The starting design, a 92-residue minibinder, lay with its second and third helices against a DUF4440 domain-containing protein from Pseudomonadaceae.

Target sequence: MHKVALRRWVVLCLSVLALSMTGCSKPDPLAQLEEEARLLADNLDNKRTSKVMDQLHAQFHAQGSEYDRDWAKRTMTLLFLRHNNVHVLPLGVQNRVLSAERGETTAQVTLAGAAQLLPNAASSYAVRLEWWREGDRWQLARLTWE

Starting design: SETEEIYQTTLAAIAALPEVNQRLQALAALQTIVQPMTEAAFAREAELKANHHHNHHELEENSRLIEELIEMLEEIETFEFAWKEERRRQQQ

Here is the predicted structure of the unmutated complex.
């Protein structure tokens, strides 16, 4: 009986794949990049550490080679535990597809909610994200801020 | 570790609860226990780094605890997401 159920599953999966190939157009790369950037901002704002980590490329580095994936995980975990009331406001978000395998997001990012506690914490940063496309997924590979 | 064993036993008991709202409530309670443990482990790391060279063994042990606690928090997030999706589907 298990072998019959497995064959039914395989036939069903192949049928779904065939329908997907004939019935649907895929979103363009820019639309996919815009969606991924939006998801990143949402995951950060909602402090979803594991979801943010899923968006990072295995070779993720920030500020040149100073900060890797392990640093990002530990730093986000600590910051999300200690700074629940601070919100990140991205303004002037621009997404660009540079090639089939590379994308870019730029934004001016302002910290909200910190100004009432610390007057100097209401600063803004110019942020650049570099995305690498592997298969059908955009993954964040480089991050810089100024 | 004993902390990891207690956590896994507790999570298994939560996952056995019959109603999704019961699971989410118990998971939230578990999170309120693990979060301050994680914060305390980071605070201890900062203290040990301030007294470096005399605390290498303790720093390594605390780093392993931090890694375990981070994995627990990620697992809690994963179950929360999955059970919130289950609840949404049940509500049609």
């Amino acid at each position: 009986m298990h072998k019959v159920a497995l064959r039914r599953w395989v036939v069903l999966c192949l049928s779904v794949l065939a329908l997907s190939m004939t019935g649907c157009s895929k979103p363009d790369p820019l639309a996919q990049l815009e969606e991924e950037a939006r998801l990143l901002a949402d995951n950060l704002d909602n402090k979803r550490t594991s979801k943010v980590m899923d968006q990072l490329h295995a070779q993720f580095h920030a500020q040149g080679s100073e900060y890797d994936r392990d640093w990002a995980k530990r730093t986000m975990t600590l910051l999300f535990l200690r700074h629940n009331n601070v919100h990140v406001l991205p303004l002037g978000v621009q997404n660009r597809v540079l090639s089939a395998e590379r994308g870019e997001t730029t934004a001016q990012v302002t910290l909200a909610g910190a100004a009432q506690l610390l007057p100097n914490a209401a600063s803004s940063y110019a942020v650049r994200l570099e995305w690498w496309r592997e298969g059908d997924r955009w993954q964040l590979a480089r991050l810089t801020w100024e | 570790s004993e902390t990891e064993e207690i956590y896994q036993t507790t999570l298994a008991a939560i996952a056995a609860l019959p109603e999704v709202n019961q699971r989410l409530q118990a998971l939230a309670a578990l999170q309120t226990i693990v979060q301050p443990m994680t914060e305390a482990a980071f605070a201890r790391e900062a203290e040990l780094k301030a007294n470096h060279h005399h605390n290498h063994h303790e720093l390594e042990e605390n780093s392993r605890l931090i890694e375990e606690l981070i994995e627990m928090l990620e697992e809690i997030e994963t179950f929360e997401f999955a059970w919130k999706e289950e609840r949404r589907r049940q509500q049609q």

All structures and outcomes here were computed, so the verdicts reflect predictions and no measured affinity.

On helix 2 of the binder, Gln35, Thr38 and Glu39 gathered around target Leu81, while Phe42 rested on target Arg74 and Leu78, and Glu45 formed a salt bridge with that arginine. On helix 3, Ile70 lay across target Lys73, Arg74 and Thr77, and Glu74 paired with target Lys73. Further along, binder Glu77 leaned on the target's loop residue Arg48 and made hydrogen bonds to the backbone of Thr49 and Ser50 and to the Ser50 side chain. Binder Phe81 covered target Lys51. Each mutant was made from, and compared with, the best design so far, termed the template. Swaps always refer to the binder.

The T38V mutant was a poorer predicted binder. Thr38 had touched target Leu81, but with valine the complex could not be modelled reliably. The swap only exchanges a hydroxyl for a methyl group, and the contacts did not explain its cost.

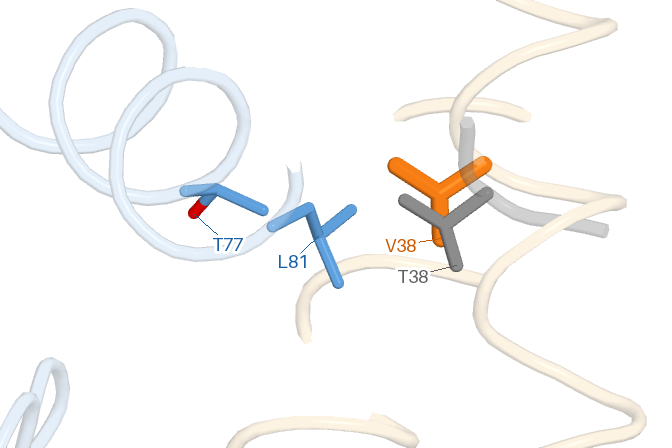
T38V beside target Thr77 and Leu81, with the old side chain in gray, the new one in orange and target residues in blue. Throughout, dashed lines are the polar contacts of just the one model drawn; the text counts only contacts that most of the models share.

E39L was predicted to be advantageous, and this mutant became the template. Leucine kept the glutamate's contact with target Leu81 and also reached Arg82. A nonpolar side chain probably suited the neighbouring target leucine better than a charged one.

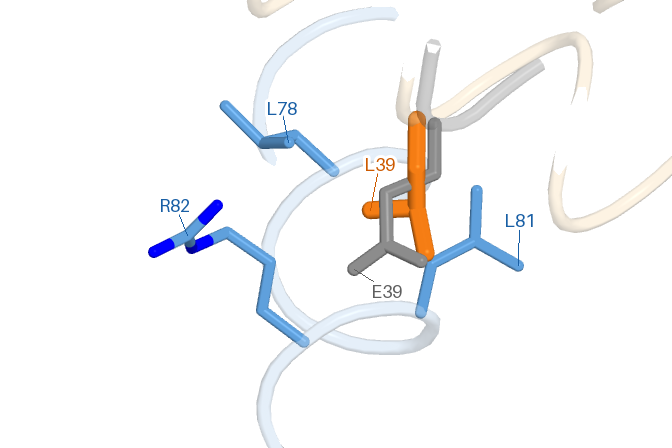
E39L with target Leu78, Leu81 and Arg82.

L39M/E77D was expected to hurt. Met39 retained target Leu81 but lost Arg82, and Asp77 gave up the hydrogen bonds to target Thr49 and Ser50, merely grazing Lys47. Binder Glu74 and Phe81 also lost their packing against target Lys73 and Lys51, although Ile66 settled against target Arg74. Aspartate may have been too short for the hydrogen bonds, but the two swaps were not separated.

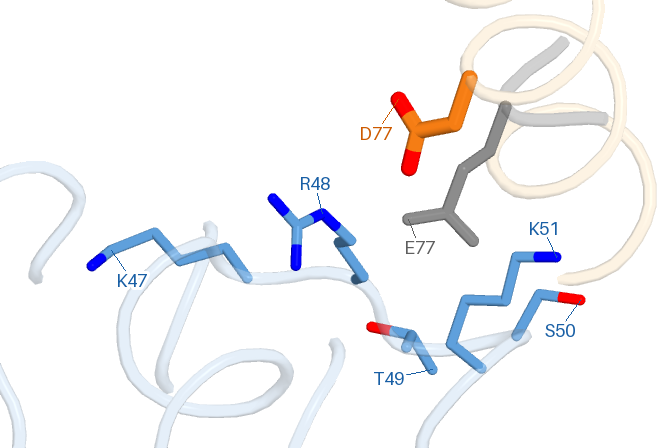
E77D with the target stretch from Lys47 to Lys51.

E4D/F81E was predicted to be tolerated, with no clear gain, and the template was kept. Position 4, on helix 1, had no consistent target contact with either side chain. Glu81 replaced the phenylalanine's packing on target Lys51 with a salt bridge, perhaps a roughly even exchange.

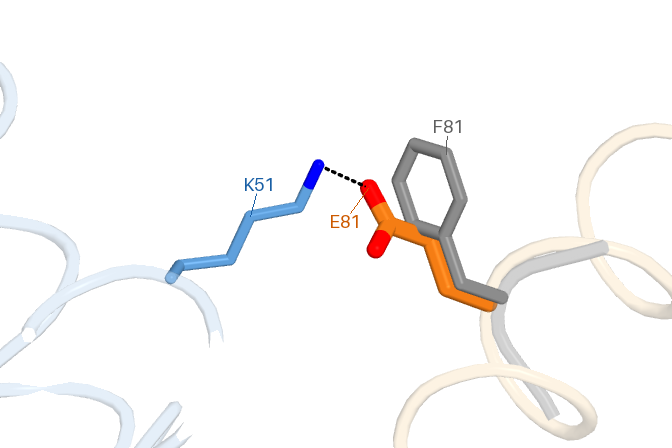
F81E next to target Lys51.

T38V/L73T gave a poorer predicted binder. Val38 sat against target Leu81 as threonine had. On helix 3, Leu73 had brushed target Thr77 and Leu81, whereas its replacement brushed only Thr77. These small changes explained little, and T38V had already been unfavorable alone.

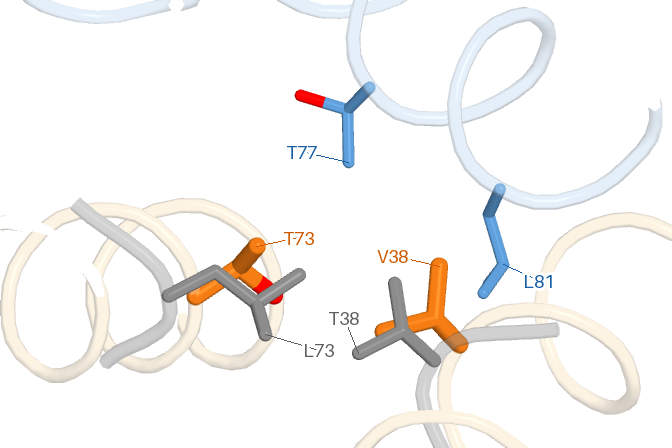
T38V/L73T near target Thr77 and Leu81.

E77H/F81Q was predicted to be severely damaging. The swaps removed the glutamate bonded to target Thr49 and Ser50 and the ring covering Lys51, and no dependable binding arrangement emerged. Helix 3 may have lost its hold at this end, though neither swap could be blamed individually.

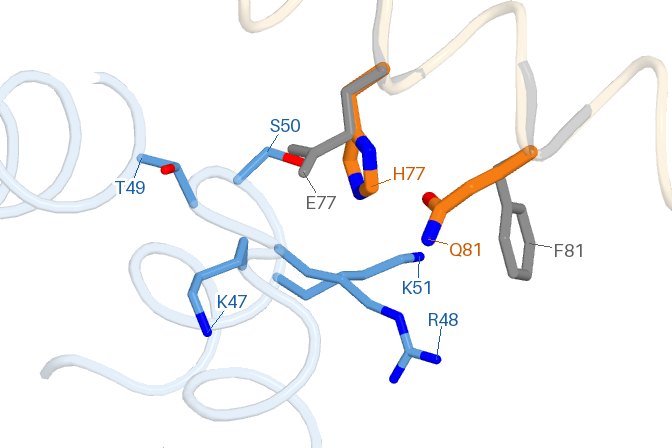
E77H/F81Q, superimposed on the template's pose, with target residues Lys47 to Lys51.

E74H was expected to make little difference and was not carried forward. Histidine lost the salt bridge to target Lys73 but still lay against that residue and Ser50, and it added Thr49. The charge pair thus appeared dispensable, possibly because broader packing made up for it.

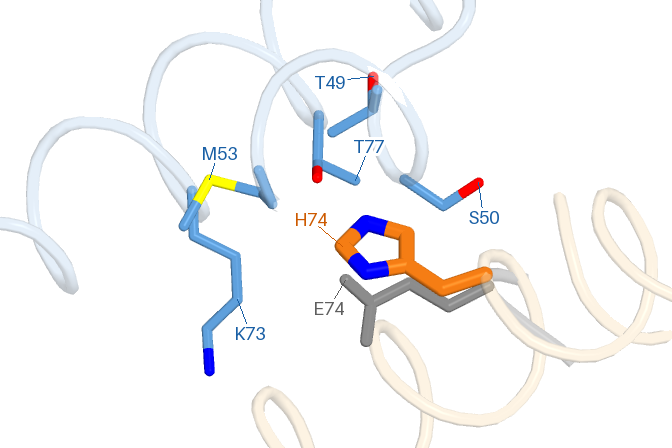
E74H among target Thr49, Ser50, Met53, Lys73 and Thr77.

The I66Q/E77S mutant was a far poorer predicted binder, and its placement on the target was uncertain. In the template, Ile66 on helix 3 had only skimmed target Arg74, while Glu77 had bonded to target Thr49 and Ser50. Shortening the glutamate to serine seemed the likelier cause, although that swap was not tested alone.

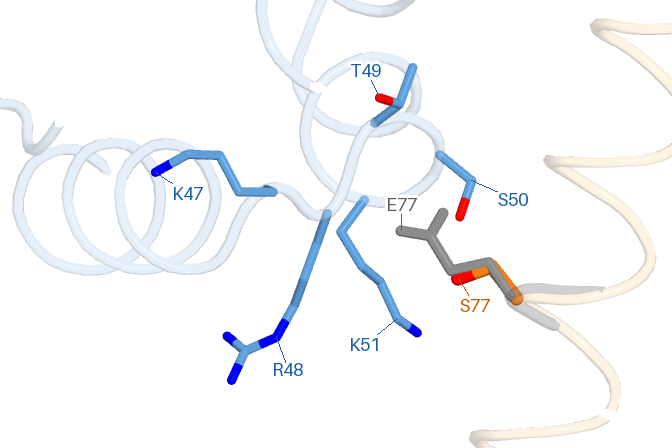
E77S, overlaid on the template's pose, with target residues Lys47 to Lys51.

F42W/F81I was predicted to be damaging. Trp42 stayed on target Leu78 but lost the phenylalanine's contact with Arg74, whereas Ile81 preserved the contact with target Lys51. The visible loss was therefore at position 42, though the isoleucine might also have contributed.

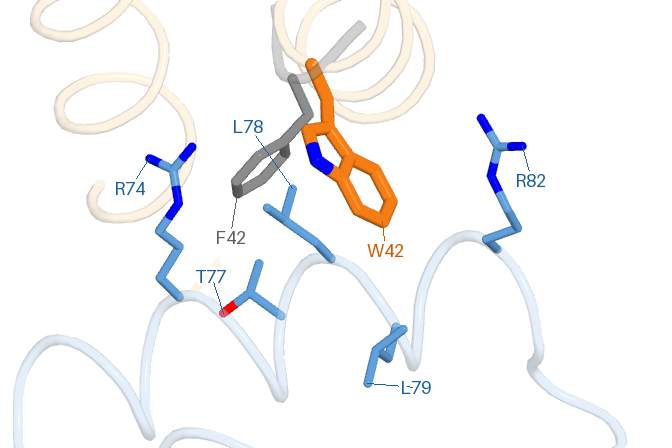
F42W with target Arg74, Thr77, Leu78, Leu79 and Arg82.

E77V on its own was expected to hurt. Valine, whose side chain cannot form hydrogen bonds, kept none of the glutamate's contacts with target Arg48, Thr49 and Ser50. As in the Asp77 mutant, binder Glu74 and Phe81 lost their packing on the target lysines while Ile66 gained target Arg74. This suggested that Glu77 helped seat the surrounding helix.

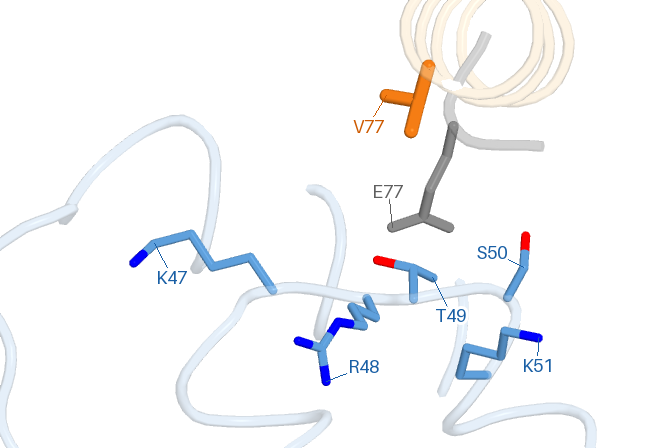
E77V alongside target residues Lys47 to Lys51.

T38M/L73V produced a much poorer predicted binder, for which no trustworthy complex was obtained. Both original residues had lain near target Leu81, Thr38 in firm contact and Leu73 only marginally. The longer methionine may have crowded this spot, and valine is less favorable than leucine in a helix, but both ideas remained conjecture.

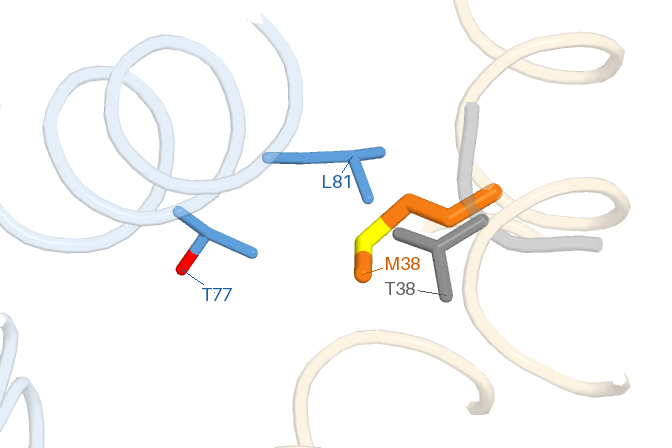
T38M beside target Thr77 and Leu81.

F42Q/E77Y was expected to hurt badly. It removed the ring resting on target Arg74 and Leu78 together with the carboxylate bonded to target Thr49 and Ser50. The mutant could not be positioned with confidence, plausibly because both contacting helices were disturbed at once.

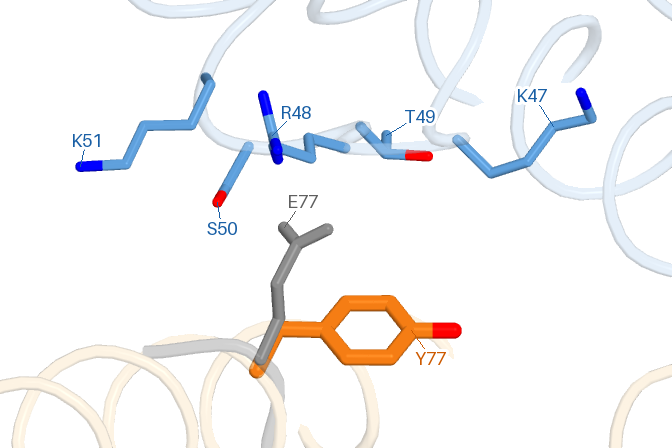
E77Y, placed in the template's pose, with target residues Lys47 to Lys51.

The single swap F42V was predicted to be damaging. Valine touched target Leu78 but no longer Arg74, presumably being too small to span both. A new contact between binder Phe81 and target Arg48 did not make up the difference.

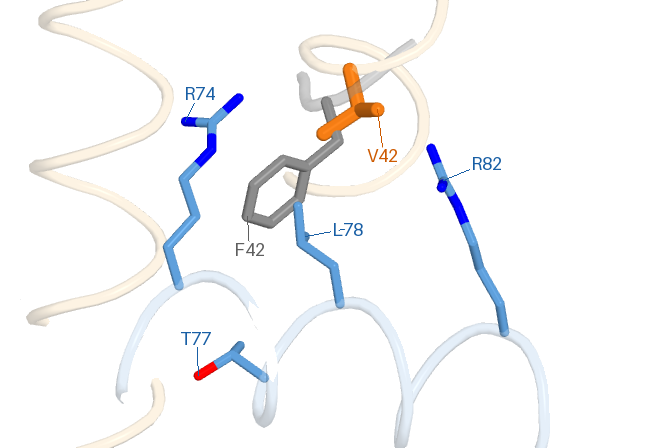
F42V with target Arg74, Thr77, Leu78 and Arg82.

F42W, this time alone, gave a poorer predicted binder. Tryptophan held target Leu78 and exchanged Arg74 for Arg82. Since a smaller and a larger residue both lost target Arg74, phenylalanine appeared to fit by its shape as well as its hydrophobicity.

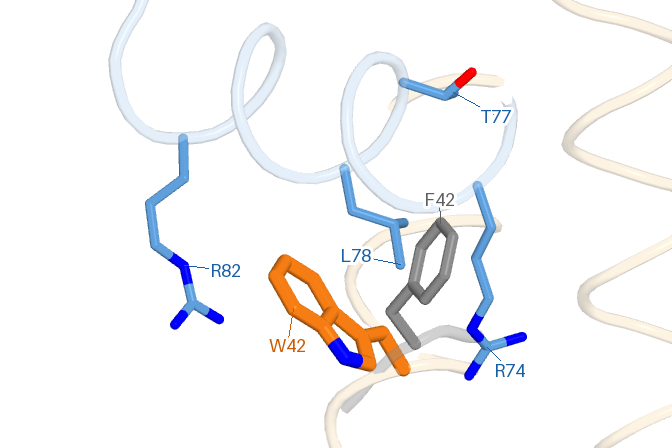
F42W among target Arg74, Thr77, Leu78 and Arg82.

F81K was expected to hurt. The packing on target Lys51 disappeared, the new lysine found no lasting partner, and binder Glu77 lost its bonds to the backbone of target Thr49 and Ser50. Repulsion from this basic stretch was a plausible reason, consistent with the earlier tolerance of glutamate at the same position.

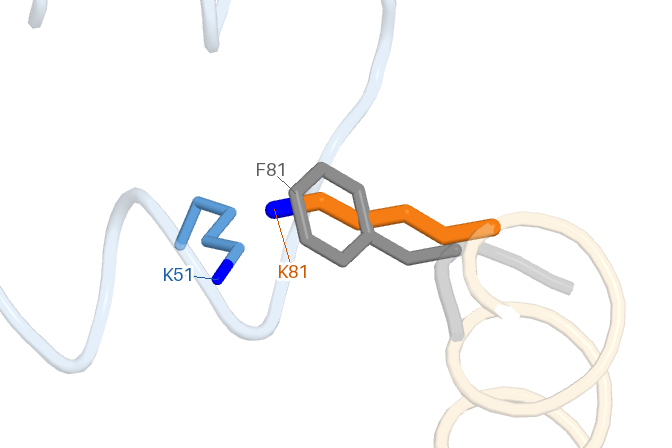
F81K next to target Lys51.

E74M yielded a far better predicted binder, which became the template. Methionine kept the packing against target Ser50 and Lys73 and extended it to Thr49 and Met53. Although the original salt bridge was gone, binder Glu67 now paired with target Lys73. The site seemed to prefer a flexible nonpolar side chain to glutamate or the more polar, rigid histidine.

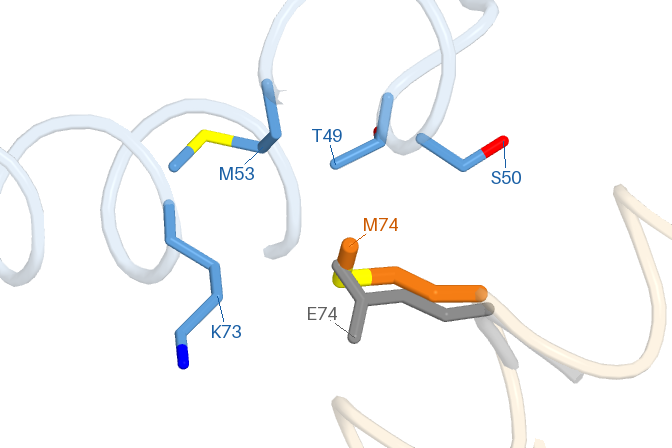
E74M with target Thr49, Ser50, Met53 and Lys73.

E67D/M74L was expected to help, and both swaps were adopted. On helix 3, Glu67 had bridged to target Lys73 and Arg74, whereas Asp67 paired only with the arginine, which also gained hydrogen bonds from binder Ser63. Leu74 retained target Thr49, Ser50 and Lys73 but not Met53, and binder Glu77 lost its packing against target Thr49. Fuller engagement of target Arg74 may have outweighed these losses, but neither swap could be credited separately.

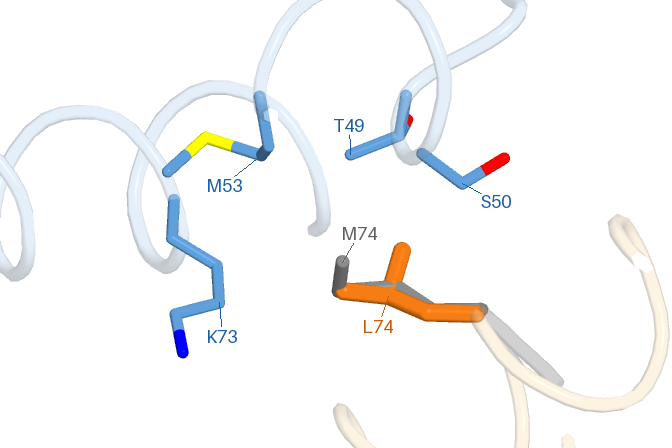
M74L with target Thr49, Ser50, Met53 and Lys73.

This mutant was the best design overall. It differed from the start by E39L/E67D/E74L and was a far better predicted binder, with a confidently modelled interface.

Final design: SETEEIYQTTLAAIAALPEVNQRLQALAALQTIVQPMTLAAFAREAELKANHHHNHHELEENSRLIDELIEMLLEIETFEFAWKEERRRQQQ

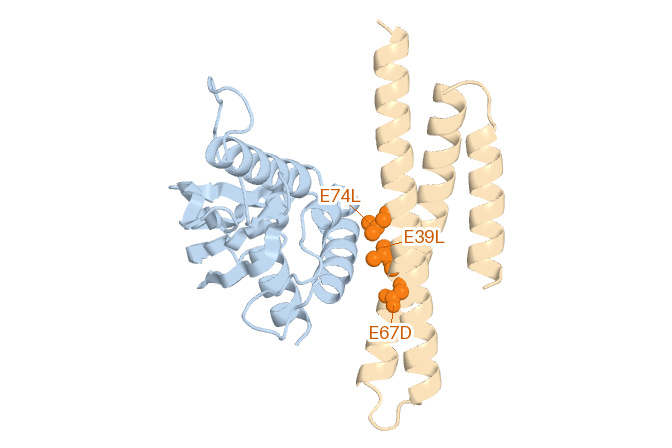
The final complex, with the target in pale blue, the binder in pale orange and the side chains that differ from the start as orange spheres.

Taken together, the predictions favored nonpolar packing bordered by acidic partners for the target's basic residues. On binder helix 2, this meant Gln35, Thr38 and a leucine at 39 around target Leu81, with phenylalanine at 42 spanning target Arg74 and Leu78. On helix 3, it meant Ile70 and a methionine or leucine at 74, the latter position facing target Thr49, Ser50 and Lys73. In the final model, binder Glu45, Ser63, Ile66 and Asp67 surrounded target Arg74, and binder Glu71 paired with target Lys73. The predictions also favored glutamate at 77 for its hydrogen bonds to target Thr49 and Ser50, and accepted phenylalanine or glutamate at 81 against target Lys51. They argued against resizing Phe42, placing lysine at 81, or replacing Thr38 or Glu77, since every mutant that did so was a poorer predicted binder.